Sequence changes in a nanobody against a RelE/ParE family toxin

The starting design was a nanobody (VHH) that found no reliable placement on its target, a type II toxin-antitoxin system RelE/ParE family toxin from Flavobacteriaceae. All structures and binding outcomes described here were predicted by computation, and none was measured.

Target sequence: MKNLVFTQEALFDVEEIVFWYENQRLGLSFDFELCLEAQLEYLLKNPNSFQLKYKNVKIIFLKRFPYGLHYIVEKNQIYVIGVFHTSKSPKNWNERIKSSK

Starting nanobody: QVQLQESGGGLVQAGGSLRLSCAVSGSISKIFRTDWYRQAPGKQRELVASLGSSGGERYADSVKGRFTITRDNAKNTVYLQMNSLKPEDTAVYYCHASVFDNSETEFGFGYWGQGTQVTVSS

The predicted pose of the binder on its target:
């Protein structure tokens, strides 16, 4: 079974999103976390069932929340390299690829 | 390697109380989320209580006001305080968690305990 690893930048993405929703409405950060975990579970079971692809990076989207999981599938690991708002441009995606190495 | 071990189940009279514990062991930096589920014989497993990464609590309607989920970060232990127990609360209770480890940013999720039996007699 593959391991799921967040890059440091992807971890910071999640923490920032959780804190953002925590400050918007009671319970909203909780709903985001549930959707995130559900999509991570799906990703582990279906690593090649992506919605978009750019270079070697695959993207699947969360339900109910406007965020995509940007990830790379390797032999023994799945690397989540970013959790980006759907409005974030592809230029920003490319910058994350360079720094995630 | 992350492991979850529940304890604190048992036989209790209706109206009584029990406190379940879920000890999370292994190389972890923090518990991200934890949940308590229960499963009665012949029924599907259902979510009972959840504790979010920022400390938010959520409960199933059937247990609101009677159950409280808490976490002791120093002990990496999650608790479910169950008060005013009813025969309908009889089930095997499971903890479920997601975590981050300290040194490798590995996100681990889908960890389940073995379950602890709670039996509420009328």
């Amino acid at each position: 079974m593959k391991n799921l690893v967040f890059t440091q930048e992807a971890l910071f993405d999640v923490e920032e999103i959780v804190f953002w929703y925590e400050n918007q409405r009671l319970g909203l950060s909780f709903d985001f976390e549930l959707c995130l975990e559900a999509q991570l579970e799906y990703l582990l079971k279906n690593p090649n069932s992506f919605q978009l692809k750019y270079k070697n990076v695959k993207i699947i989207f969360l339900k109910r929340f406007p965020y995509g999981l940007h990830y790379i599938v390797e032999k023994n690991q799945i690397y989540v390299i970013g959790v980006f708002h759907t409005s974030k441009s592809p230029k920003n995606w490319n910058e994350r690829i360079k720094s995630s190495k | 390697q992350v492991q979850l071990q529940e304890s604190g189940g048992g036989l209790v009279q209706a109206g009584g109380s029990l406190r379940l514990s879920c000890a999370v062991s292994g190389s972890i930096s923090k518990i991200f989320r934890t949940d308590w589920y229960r499963q009665a014989p012949g029924k599907q497993r259902e979510l009972v209580a959840s504790l979010g990464s920022s400390g938010g609590e959520r409960y199933a309607d059937s247990v609101k006001g009677r159950f409280t989920i808490t976490r002791d970060n120093a002990k990496n232990t999650v608790y479910l305080q169950m008060n005013s127990l009813k025969p309908e609360d009889t089930a095997v209770y499971y903890c479920h968690a997601s975590v981050f480890d300290n040194s490798e940013t590995e996100f681990g999720f889908g960890y389940w305990g073995q379950g602890t039996q709670v039996t509420v007699s009328s």

Residues are numbered sequentially along each chain, not by an antibody scheme. Target residues are labelled as such, and all others belong to the binder.

The first candidate, R58Q+S98T+E106T+F109Y, had weaker predicted binding than the start. Neither could be placed with confidence, so no contacts explained the effect of these CDR2 and CDR3 changes. The start remained the working design.

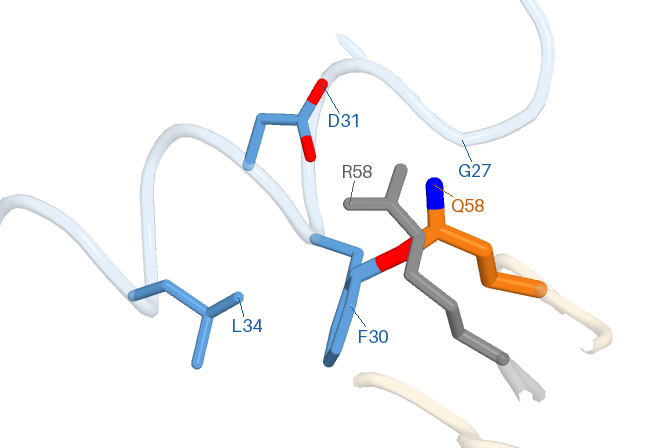
R58Q is shown with target G27, F30, D31 and L34, with the old side chain in gray, the new one in orange and target residues in blue. Only one of the repeated predictions is pictured each time, with dashes for its possible hydrogen bonds; the text follows the consensus of the predictions, so the two can differ.

With S54A+S98K+F107E, predicted affinity increased greatly, and the candidate became the working design. A defined interface appeared, in which A54 in CDR2 lay against target E22 and K98 in CDR3 formed a salt bridge with target E37. E107 made no consistent contact. Lysine plausibly suited this acidic helical face, although no change was tested alone.

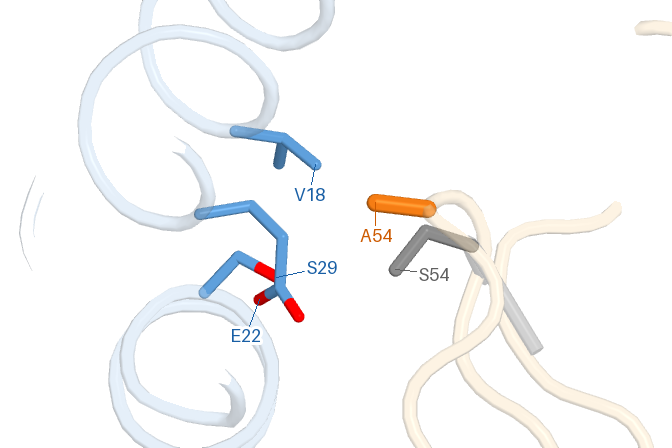
S54A is shown with target V18, E22 and S29.

L51I+S53A+F100Y decreased predicted affinity and was set aside. In CDR2, S53 had hydrogen-bonded to target E33, whereas alanine, lacking a hydroxyl, only grazed target E15. I51 lost a marginal contact with target F30. In CDR3, Y100 kept most of the phenylalanine's hydrophobic contacts and added hydrogen bonds to target F6 and E37. However, the binder shifted, breaking the salt bridge from R58 to target D31. The CDR2 losses may have outweighed the new bonds.

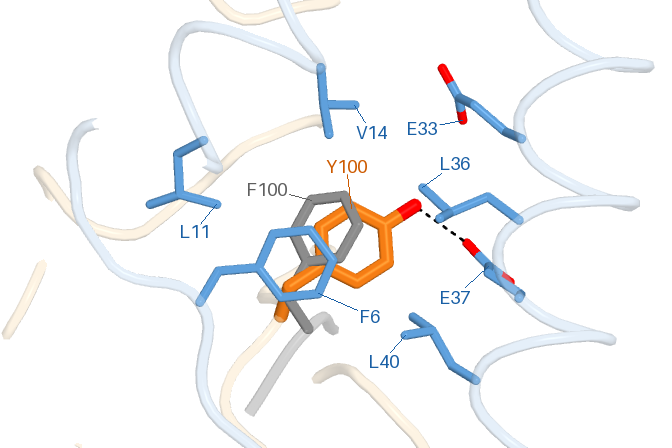
F100Y is shown with target F6, L11, V14, L36, E37 and L40.

Predicted binding was much weaker for R33S+A54F+D101A, which had no dependable placement. The changes removed the CDR1 arginine that lay against target F30 and paired with target E37, and the aspartate that touched target V5. They also put a bulky ring where alanine had fitted beside target E22. Any of these could have contributed.

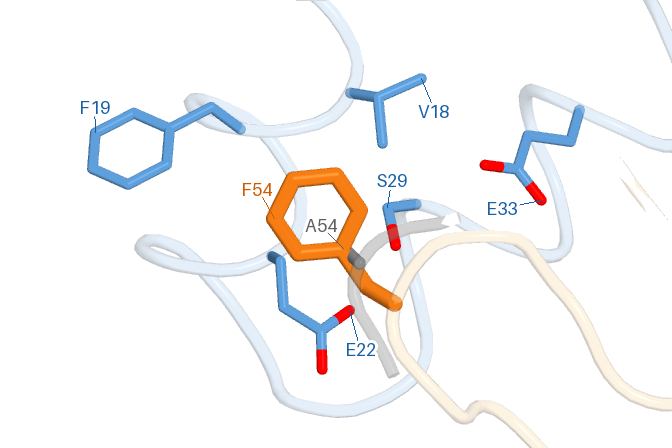
A54F is shown with target V18, F19, E22, S29 and E33.

F32L+G56S+R58Y sharply decreased predicted affinity and left the complex undefined. F32 had rested on target E37, and G56 had been just within reach of target F30. Tyrosine could not reproduce the salt bridge between R58 and target D31, which was one likely cost.

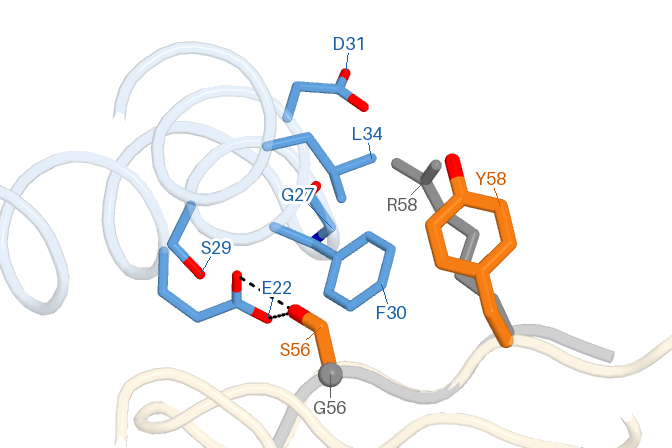
R58Y and G56S are shown with target G27, S29, F30 and D31.

The candidate G52Q+S53M+S103N gave weaker predicted binding. Q52 reached target S29 and F30, but M53 exchanged the serine's hydrogen bonds to target E33 for contact with target E15, and N103 lost touch with target N3. A new salt bridge from R33 to target E33 apparently did not compensate.

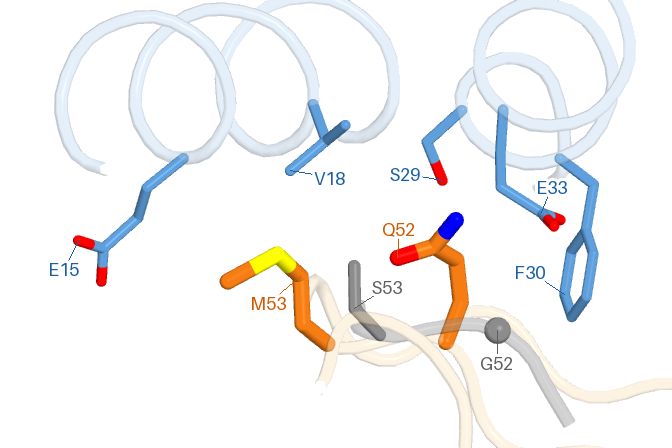
G52Q and S53M are shown with target E15, S29, F30 and E33.

For S53N+G56A+F109Y, predicted affinity decreased substantially. A56 settled against target F30, but N53, although polar, did not preserve the hydrogen bonds to target E33. F109 had contacted target L4, L40, E41 and L44, and tyrosine retained only the glutamate, suggesting that its hydroxyl was poorly suited to the leucine patch.

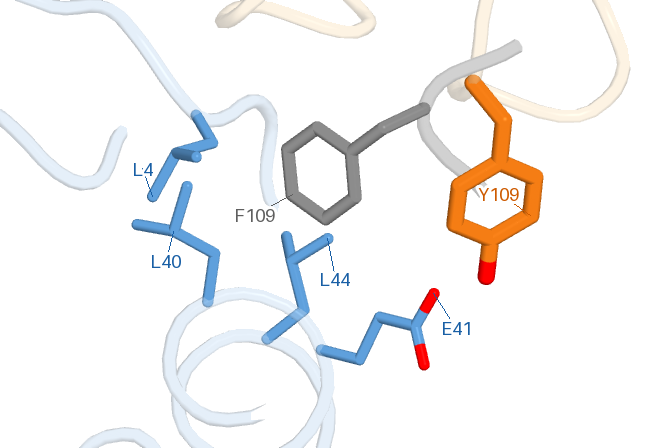
F109Y is shown with target L4, L40, E41 and L44.

R33S+G52A+F100L made predicted binding much weaker, and no reliable arrangement emerged. Serine again removed the charge that paired with target E37, while A52 added a methyl near target F30 and E33. Leucine may also have covered less of the hydrophobic surface that F100 had occupied, formed by target F6, L11, V14, L36 and L40.

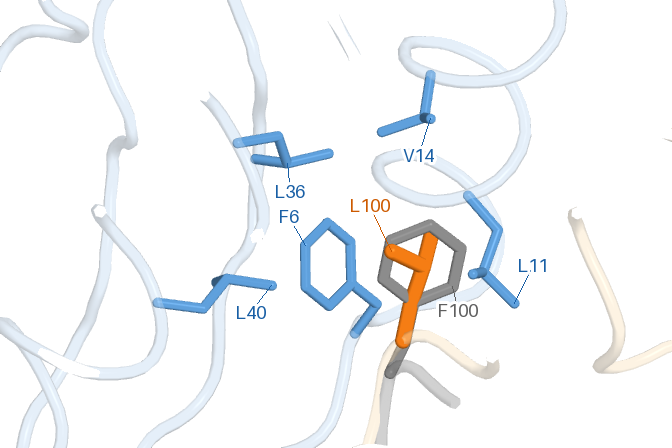
F100L is shown with target F6, L11, V14, L36 and L40.

Predicted affinity increased with K30L+F32G+G56A+T105V, and these changes were carried forward. K30 in CDR1 had made no lasting contact, whereas leucine reached the nonpolar target residues L11 and V14. A56 met target F30, while G32 and V105 only brushed target E33 and N3, respectively. The binder shifted, laying R33 along target E33, L34 and E37 but costing K98 its salt bridge. Better hydrophobic packing was a plausible source of the gain.

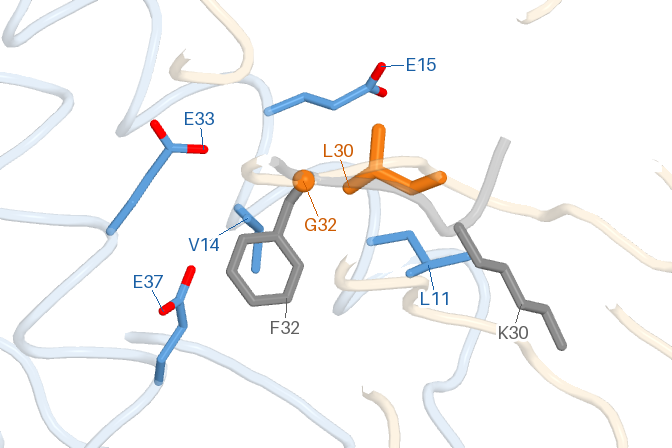
K30L and F32G are shown with target L11, V14, E15, E33 and E37.

Against this working design, R33Y+E104D+E107V+F109L showed far weaker predicted binding and could not be positioned reliably. Tyrosine removed the arginine's pairing with target E37. The candidate also shortened E104, which had hydrogen-bonded to target Y79, and took away the F109 ring that had lain on target L4, L40 and L44. These effects could not be separated.

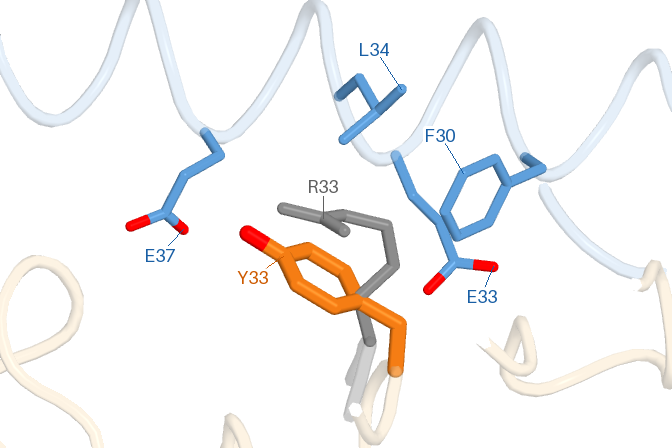
R33Y is shown with target F30, E33, L34 and E37.

G32L+E106I+G108Y produced stronger predicted binding and became the working design. All three positions had previously only skimmed the target. In a shifted arrangement, L32 lay against target E33 and E37, I106 against target F6, Q8 and L11, and Y108 against target L4 and L40, with a hydrogen bond to target E41. I106 and Y108 also formed main-chain hydrogen bonds with target F6 and L4, respectively. CDR3 thus appeared to pair with the edge of a target strand while covering nearby nonpolar surface.

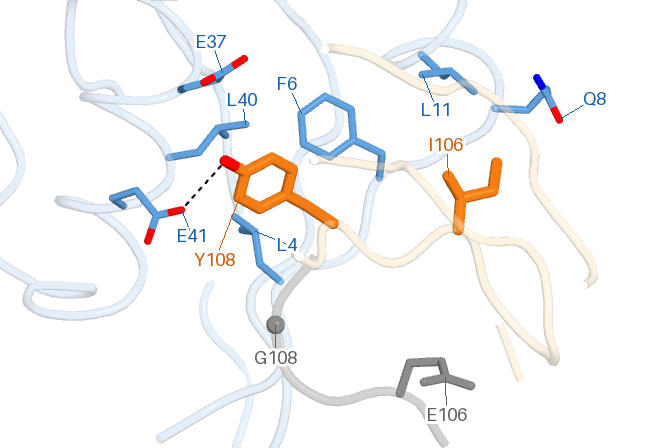
E106I and G108Y are shown with target L4, F6, Q8, L11, L40 and E41, with the old binder superimposed on the new pose.

With A56G+F100P+I106T+E107D, predicted affinity decreased steeply and the placement became uncertain. Glycine removed the methyl beside target G27 and F30, and aspartate shortened the side chain touching target N3. F100 and I106 had both covered target F6 and L11, a role for which rigid proline and the more polar threonine were probably ill suited.

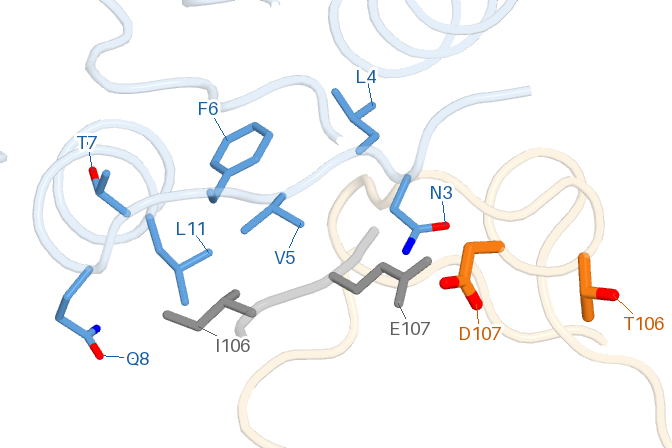
I106T and E107D are shown with target N3, V5, F6, Q8 and L11, with the candidate superimposed on the earlier design's pose.

E57T+D101S+G110S increased predicted affinity and was retained. None of these positions made a consistent contact before or after, although K98 regained contact with target E37. The contacts therefore offered little explanation. Removing two negative charges may have eased repulsion from the acidic target face.

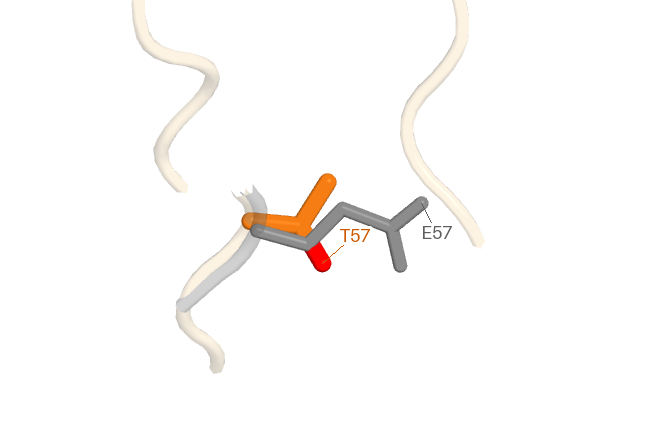
E57T is shown with no target residue near enough to be drawn.

Predicted binding became much weaker with L30I+L32P+V105N. I30 kept its contact with target L11 and added target E15, and N105 stayed on target V5. Proline, however, lost the leucine's contact with target E37 and scarcely reached target E33, while E107 parted from target N3. A constrained CDR1 backbone may have added to the cost.

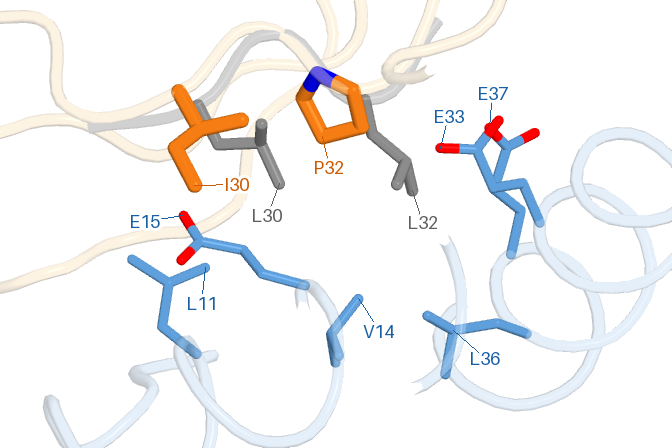
L32P and L30I are shown with target L11, E15, E33 and E37.

L32F+L51F+S53R+Y108S led to a large decrease in predicted affinity. F32 and F51 made only glancing contacts, and R53 gained a salt bridge with target E15 but kept only the backbone hydrogen bond to target E33. The binder shifted, S108 lost the tyrosine's hold on target L4 and L40, and I106 lost its main-chain bond to target F6. Undoing the strand pairing probably contributed.

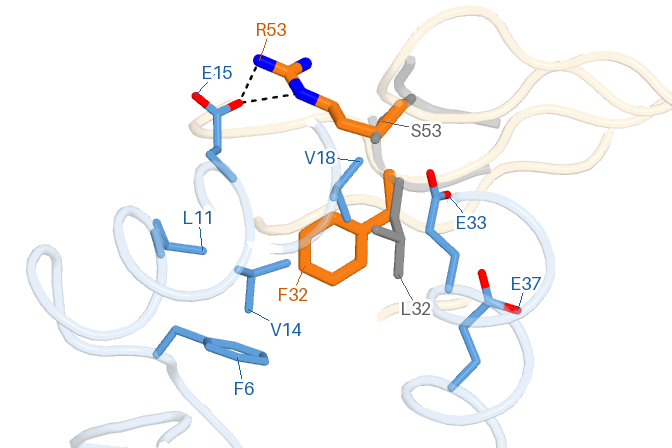
L32F and S53R are shown with target V14, E15, V18, E33 and E37.

For L32R+R33N+R58K, predicted binding was far weaker. R32 took over the salt bridge to target E37, but the short N33 lost the arginine's packing across target F30, L34 and E37. K58 kept the salt bridge to target D31 without the hydrogen bond to the backbone of target G27. This suggested that preserving charge pairs was not enough.

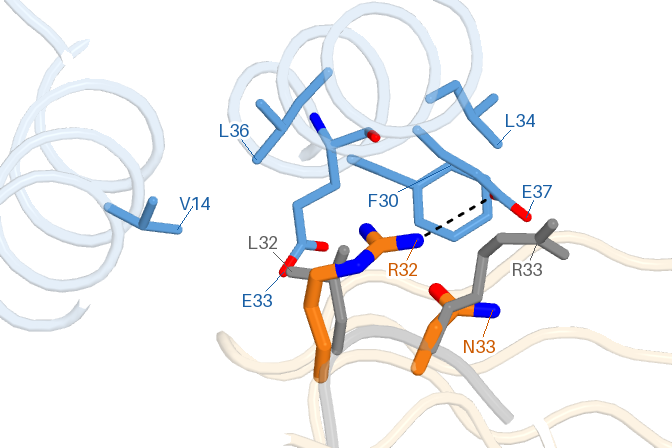
L32R and R33N are shown with target F30, E33, L34 and E37.

The best design overall was the working design established by E57T+D101S+G110S, with much stronger predicted binding than the start and a confidently modelled interface. It carried K30L+F32L+S54A+G56A+E57T+S98K+D101S+T105V+E106I+F107E+G108Y+G110S.

Its sequence was: QVQLQESGGGLVQAGGSLRLSCAVSGSISLILRTDWYRQAPGKQRELVASLGSAGATRYADSVKGRFTITRDNAKNTVYLQMNSLKPEDTAVYYCHAKVFSNSEVIEYFSYWGQGTQVTVSS

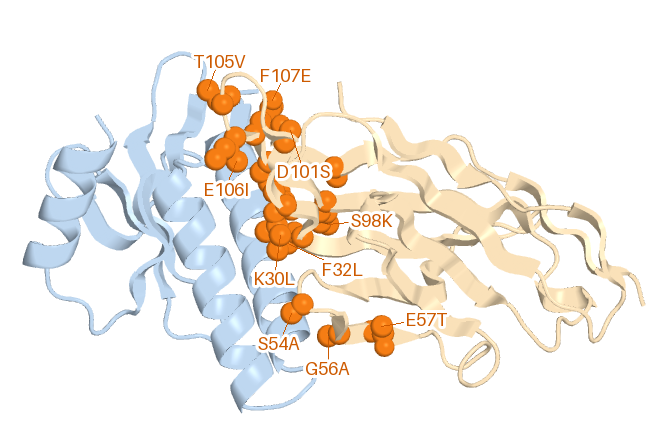
The whole final complex is shown with the target in pale blue, the binder in pale orange and the side chains that differ from the start as orange spheres.

Because changes came in groups, the preferences at single positions remained inferences. On the target's acidic helical face, the predictions favored arginine at binder position 33 for target F30, L34 and E37, arginine at 58 for target G27, F30 and D31, and serine at 53 for target E33. Small alanines at 54 and 56, leucine at 32 and lysine at 98 completed that side. On the target's strand and adjoining hydrophobic patch, they favored nonpolar or aromatic side chains at binder positions 30, 100, 105, 106 and 108, with main-chain pairing at 106 and 108. They disfavored candidates that replaced R33, S53, R58, F100 or F109, put proline at 32 or 100, or exchanged I106 or Y108 for a small polar residue.